Interviewer: The target is a DP-EP family protein from Alteromonadales: MFPQIKRIKSRVLASQGCEPVVQFYDSEQKSWDEEVVLDFNRSGMAIFTLDTDDSADPYIFFGALQKTEDGCNPDTNWDFMINGAGNIICFNNDCQSAQDISVRLTLIQRGDDEFANAIISADPMIKNRPD

The starting binder is a nanobody, numbered sequentially rather than by an antibody scheme: QLQLVESGGGLVQAGGSMRLSCAASGSIIIDMMGWHRQAPGKQRELVAAIMNGNTRYDDSVKGRFTISRDNTKNTVYLQMNSLKVEDTAVYYCARKTLGGGKKIYWGQGTQVTVSS

Predicted structure:
Amino acid sequence: MFPQIKRIKSRVLASQGCEPVVQFYDSEQKSWDEEVVLDFNRSGMAIFTLDTDDSADPYIFFGALQKTEDGCNPDTNWDFMINGAGNIICFNNDCQSAQDISVRLTLIQRGDDEFANAIISADPMIKNRPD
Amino acid sequence: QLQLVESGGGLVQAGGSMRLSCAASGSIIIDMMGWHRQAPGKQRELVAAIMNGNTRYDDSVKGRFTISRDNTKNTVYLQMNSLKVEDTAVYYCARKTLGGGKKIYWGQGTQVTVSS
């Protein structure tokens, strides 16, 4: 049985006077949303790609935080990888049990104020329902 | 109010090593932590950042500096090796909250002086 591969387009939407937000493309609705649900019934990968513009100071992926149902602090040993350019983050999902996993993506903006301009996504959700 | 206290600075010869520590008064496990530095007459610049085990370094310090943290002690470290005169600066610990706005908490700074 082949692993499930879910590819999610992502972007940072910046509006004057508003905090930047991370959005995910919903191909069924053909729209951008701050939340996304990824349904798995077997092991696989979630691959988030960042829809970069031509700006001098693009955002890049920096990491991810996992929140479980218990609300415990996330484990620093998340099974994810970020490519060298920072525009792709891959999250392995073993789908060993039925559970919902909130995955919050963190991003920094390249340039003079990378630390000050760090942002975090809302709650992309991985829903595992094996078999 | 969260407080950040730096320690470990001082005078060191070029080629030497030094470790800076930054103790936080509360949990830092979900925050972005970093070290910045400011040399006389220069703008403050990011040296290293760490969040959830992921790190980022300024190109001028890659391979020489290592940022790390101990979540049980709420402490962030900067190990500085192969120090150069150009590394002379006041080093500041910083905490960036990622929820509820764009707040950065700064420490008071610790002087690092590298002599030739």

Where do they meet?

Designer: On target strands carrying Phe62, Ala64, Leu65, Lys67, Thr106 and Ile108, and a loop including Phe115, Ala116, Ala118 and Ile120. All structures and outcomes here are computed, not measured.

Interviewer: The first step is K102A in CDR3, where the lysine grazes target Glu19, Ala116 and Asn117. What's the likely effect?

Designer: No real change in binding is predicted, so the lysine stays. Alanine only brushes Glu19, and small contact gains elsewhere bring no net benefit. The long side chain seems to contribute little.

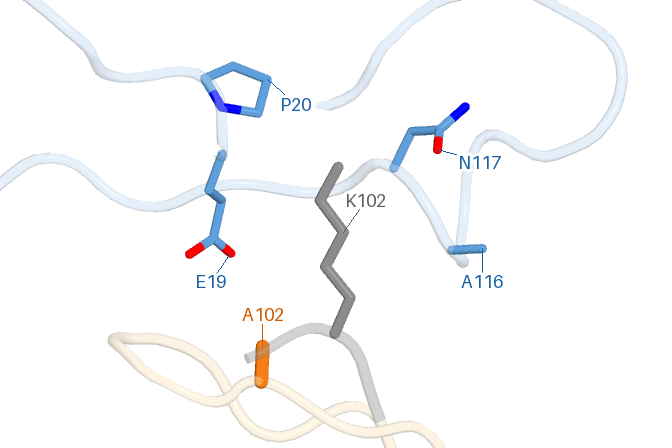
K102A, with the old side chain gray, the new one orange, and target Glu19, Ala116 and Asn117 blue. The close-ups each come from a single predicted structure, whose polar contacts are dashed; the text goes by what most predictions agree on, which may be fewer bonds.

Interviewer: In CDR1, Ile30 lightly touches target Leu65 and Asn73. Is I30D predicted to weaken or strengthen binding?

Designer: It strengthens predicted binding and enters the working design. Aspartate forms a salt bridge with target Lys67, which probably outweighs binder Met32 losing contact with target Ile108.

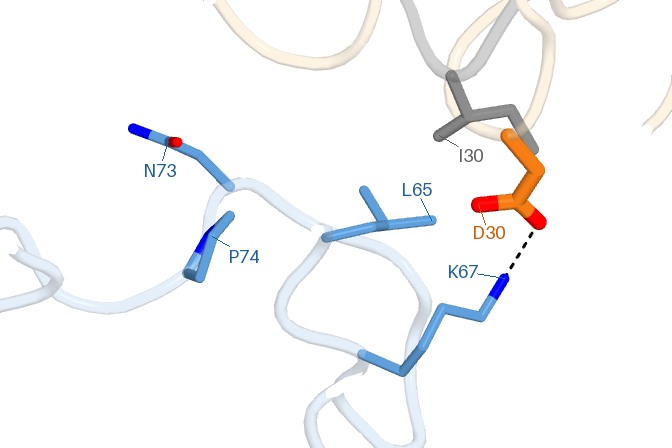
I30D beside target Leu65, Lys67 and Asn73.

Interviewer: CDR3's Ile104 rests against target Phe115 and Ala116. Is weaker binding expected from I104E?

Designer: Yes, far weaker binding is predicted, so isoleucine stays. The variant has no reliable modelled placement, but burying a charge against these nonpolar residues is plausibly costly.

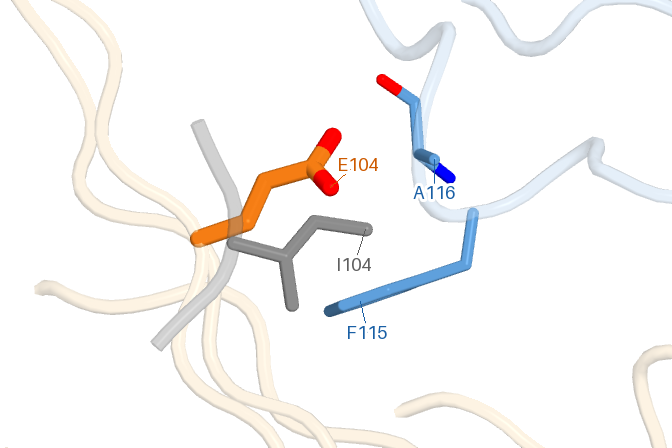
I104E beside target Phe115 and Ala116.

Interviewer: Lys96 in CDR3 lies along target Phe115, Ala116 and Ala118 and hydrogen-bonds to Ala116's backbone. K96G would impair recognition. True?

Designer: True, predicted recognition suffers badly, and lysine is kept. No trustworthy bound structure emerges. Glycine presumably gives up the side chain's packing and may also loosen the loop.

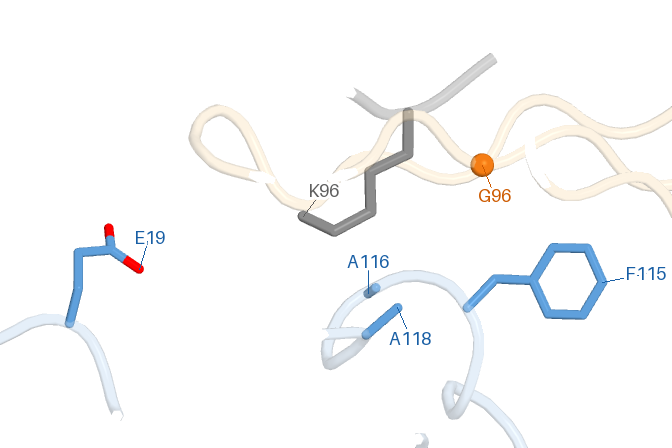
K96G beside target Phe115, Ala116 and Ala118.

Interviewer: Leu98, also in CDR3, contacts target Thr106, Ala118, Ile119 and Ile120. Would L98F be expected to mature affinity?

Designer: Yes, predicted affinity rises, and the mutation is carried forward. Phenylalanine covers Ala118, Ile119 and Ile120. Binder Met32 regains target Ile108, while binder Asn52 and Lys96 lose packing against target Leu65 and Ala116, respectively. The broader ring may fit this hydrophobic patch better.

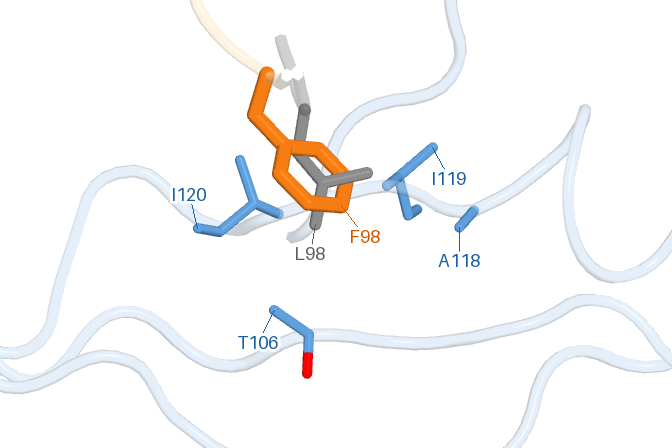
L98F beside target Thr106, Ala118, Ile119 and Ile120.

Interviewer: CDR1's Met32 nestles among target Phe62, Ile108, Phe115 and Ala118. What's the likely effect of M32W?

Designer: A large loss in binding is predicted, so methionine remains. The new contacts are too uncertain to describe, but rigid tryptophan is probably too bulky for a space that flexible methionine fits.

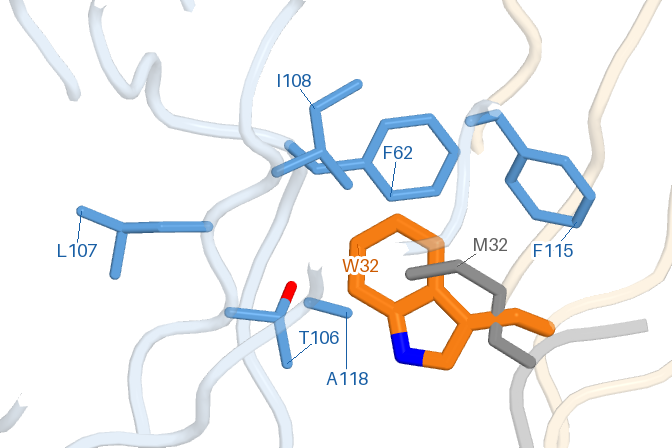
M32W among target Phe62, Ile108, Phe115 and Ala118.

Interviewer: Binder Lys102 now just skims target Glu19. Does K102Y weaken or strengthen modelled binding?

Designer: Neither; predicted binding is steady, and lysine stays. Tyrosine lies against target Glu19 and Ile119 and hydrogen-bonds to Ile120's backbone. Why those additions bring no gain is unclear from the contacts.

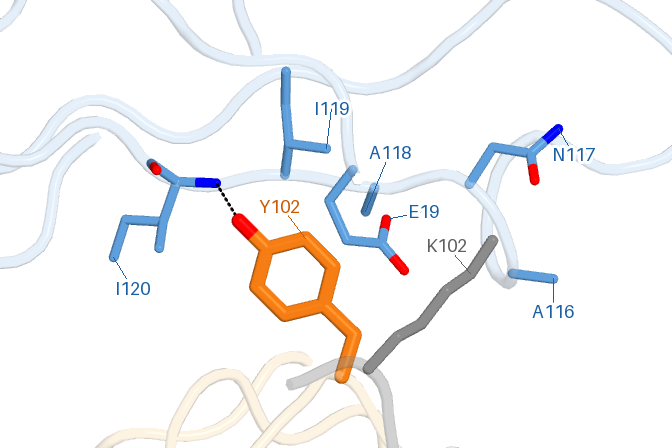
K102Y beside target Glu19, Ile119 and Ile120.

Interviewer: Thr55 in CDR2 makes glancing contact with target Phe62. Is the T55S variant predicted to bind less well than the working design?

Designer: No, comparable binding is expected, and threonine is retained. Serine touches Phe62 just as lightly, suggesting that threonine's extra methyl group matters little.

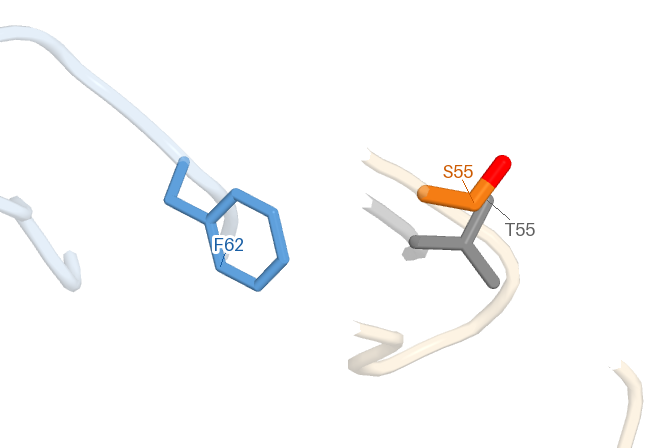
T55S beside target Phe62.

Interviewer: M32A shortens the binder methionine that sits among target Phe62, Ile108, Phe115 and Ala118. It would impair recognition. True?

Designer: True, recognition is predicted to weaken, so the mutation is dropped. Alanine still meets both phenylalanines but no longer reaches Ile108 or Ala118. Together with tryptophan, this suggests a pocket that needs filling without crowding.

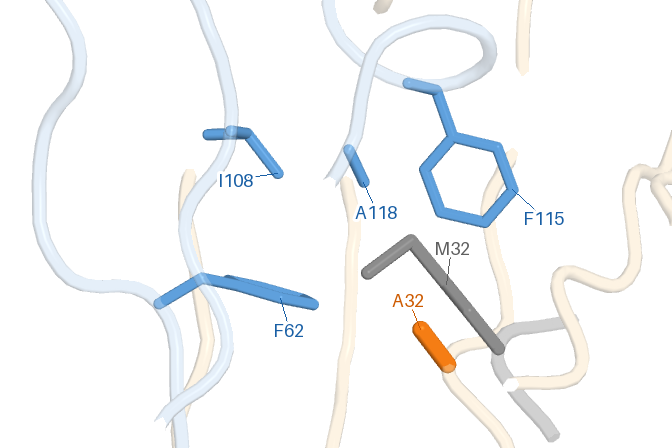
M32A among target Phe62, Ile108, Phe115 and Ala118.

Interviewer: CDR2's Ala49 sits against target Phe115. Is A49V predicted to mature affinity?

Designer: No, computed affinity stays flat, and alanine remains. Valine reaches target Phe62 as well as Phe115, so there appears to be room for a little more bulk, but no reward.

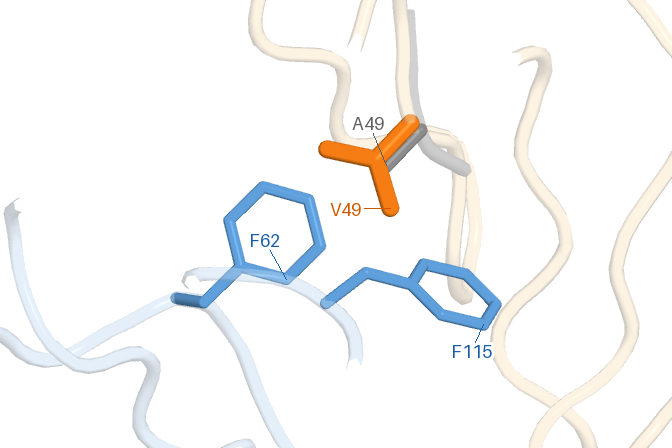
A49V beside target Phe62 and Phe115.

Interviewer: In the working design, Ile104 leans on target Ala116. What's the likely effect of I104L?

Designer: Binding is expected to be much the same, so isoleucine stays. Leucine contacts target Phe115 and Ala116. Compared with glutamate, it suggests that nonpolar character matters more here than exact branching.

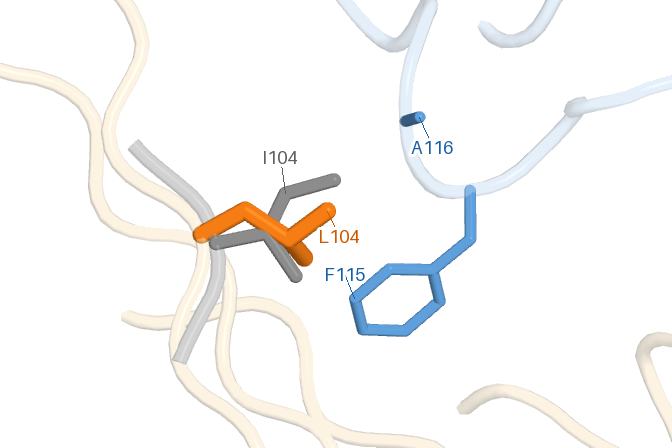
I104L beside target Phe115 and Ala116.

Interviewer: K102V replaces the binder lysine that grazes target Glu19. Does predicted binding weaken or strengthen?

Designer: Neither, in the prediction, and the working design is unchanged. Valine brushes target Ile120, binder Asn52 gains contact with target Phe80, and binder Lys96 hydrogen-bonds to target Phe115's backbone. With small, aromatic and branched replacements all comparable, this position looks permissive.

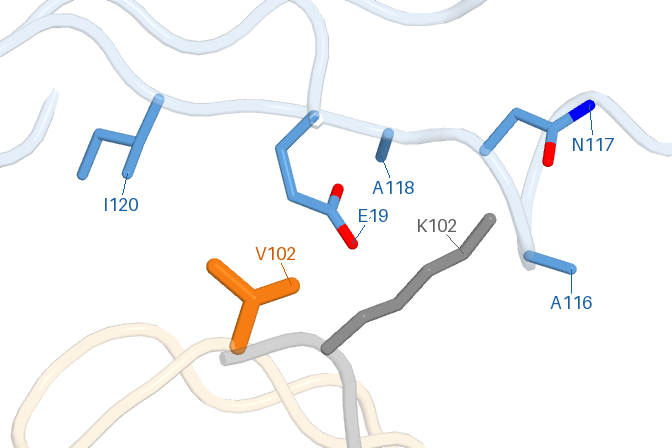
K102V beside target Glu19 and Ile120.

Interviewer: Asn54 in CDR2 rests on target Phe62. Would weaker binding be expected with N54K?

Designer: Yes, weaker binding is predicted, so asparagine is kept. Lysine also rests on Phe62, so the contacts don't explain the loss. Compact, neutral asparagine may suit the loop better.

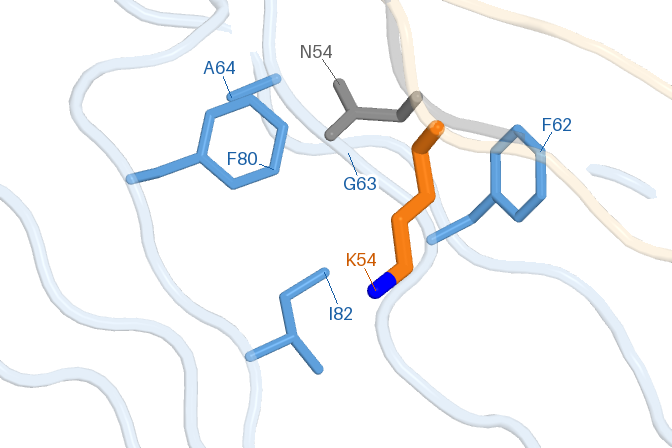
N54K near target Phe62, Ala64 and Phe80.

Interviewer: Its CDR2 neighbor Gly53 has no consistent contact with the target. G53R would impair recognition. True?

Designer: Not true; recognition is predicted to improve, and G53R joins the working design. Arginine makes no lasting target contact either. Binder Asn52 and Arg56 gain packing against target Phe80 and Glu114, respectively, while binder Met51 loses target Thr106. The benefit may be indirect, through how CDR2 settles.

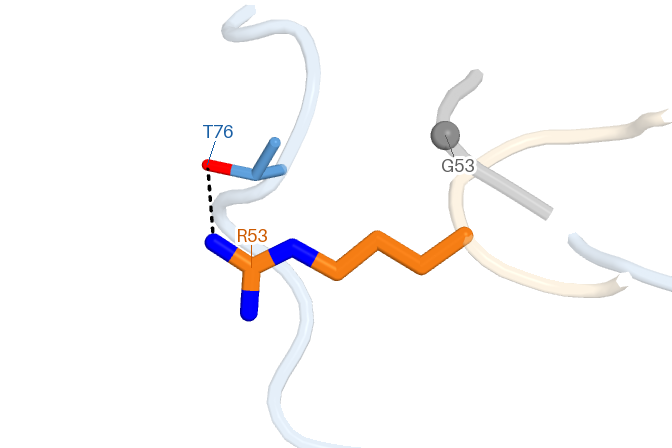
G53R with target Thr76.

Interviewer: CDR2's Asn52 hydrogen-bonds to target Ala64's backbone and contacts target Phe80. Is N52H expected to be affinity-maturing?

Designer: No, it erodes predicted affinity, so asparagine stays. Histidine keeps the hydrogen bond but loses Phe80. Binder Asp30's salt bridge also goes, as does binder Lys96's bond to target Ala118's backbone. Binder Leu46 and Met51 pick up target Glu114 and Thr106, respectively, apparently without compensating. The larger ring may shift the whole interface.

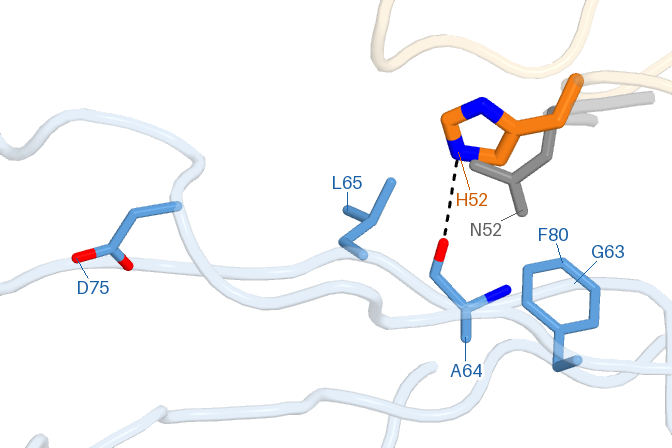
N52H beside target Ala64, Leu65 and Phe80.

Interviewer: Ile29 in CDR1 has no stable target contact at this step. What's the likely effect of I29N?

Designer: No real change in binding is expected, and isoleucine remains. Asparagine finds no steady partner either, which may be why polarity makes little difference here.

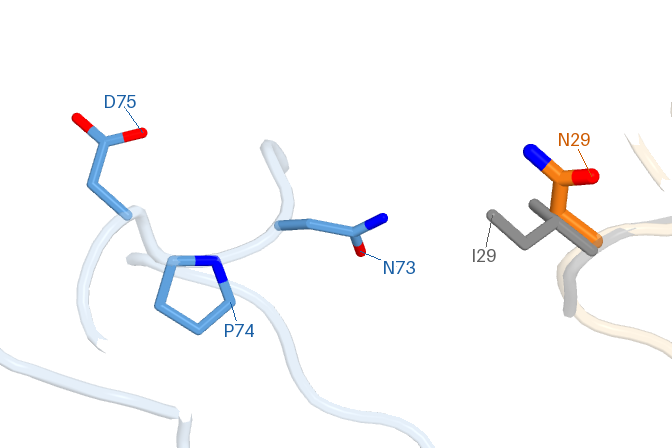
I29N near target Asn73, Pro74 and Asp75.

Interviewer: Which design comes out best overall?

Designer: The one carrying I30D+G53R+L98F: QLQLVESGGGLVQAGGSMRLSCAASGSIIDDMMGWHRQAPGKQRELVAAIMNRNTRYDDSVKGRFTISRDNTKNTVYLQMNSLKVEDTAVYYCARKTFGGGKKIYWGQGTQVTVSS

It is predicted to bind far better than the start, with moderate confidence in the modelled interface.

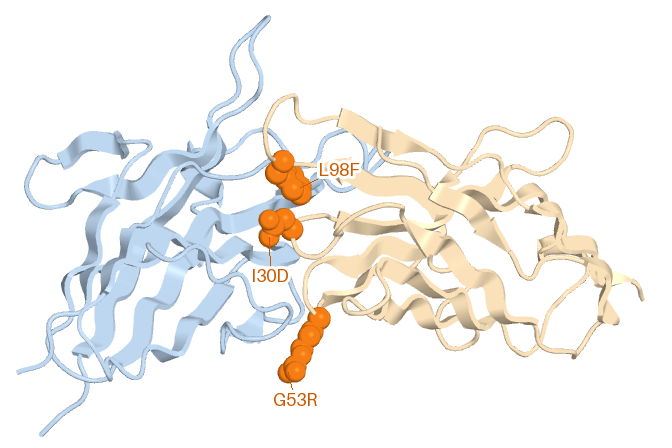
The final complex, target pale blue and binder pale orange, with the side chains of I30D+G53R+L98F as orange spheres.

Interviewer: What does this target want from a binder?

Designer: The predictions favor well-fitted nonpolar cover over target Phe62, Phe115 and the stretch from Ala118 to Ile120. On the binder, that means flexible methionine at 32, aromatic phenylalanine at 98, and isoleucine or leucine at 104. Framework His36 and Leu46 also adjoin target Phe115, though neither is varied here.

Around that core, they favor specific polar partners: binder Asp30 opposite target Lys67, binder Lys96 against the target loop, and compact asparagines at 52 and 54 bonding to the target's backbone. Arginine is preferred over glycine at 53, for uncertain reasons.

Binder positions 29, 49, 55 and 102 tolerate the replacements tried without benefiting. The predictions argue against overfilling or underfilling the pocket at 32, placing a negative charge at 104, removing the side chain at 96, and swapping in histidine at 52 or lysine at 54.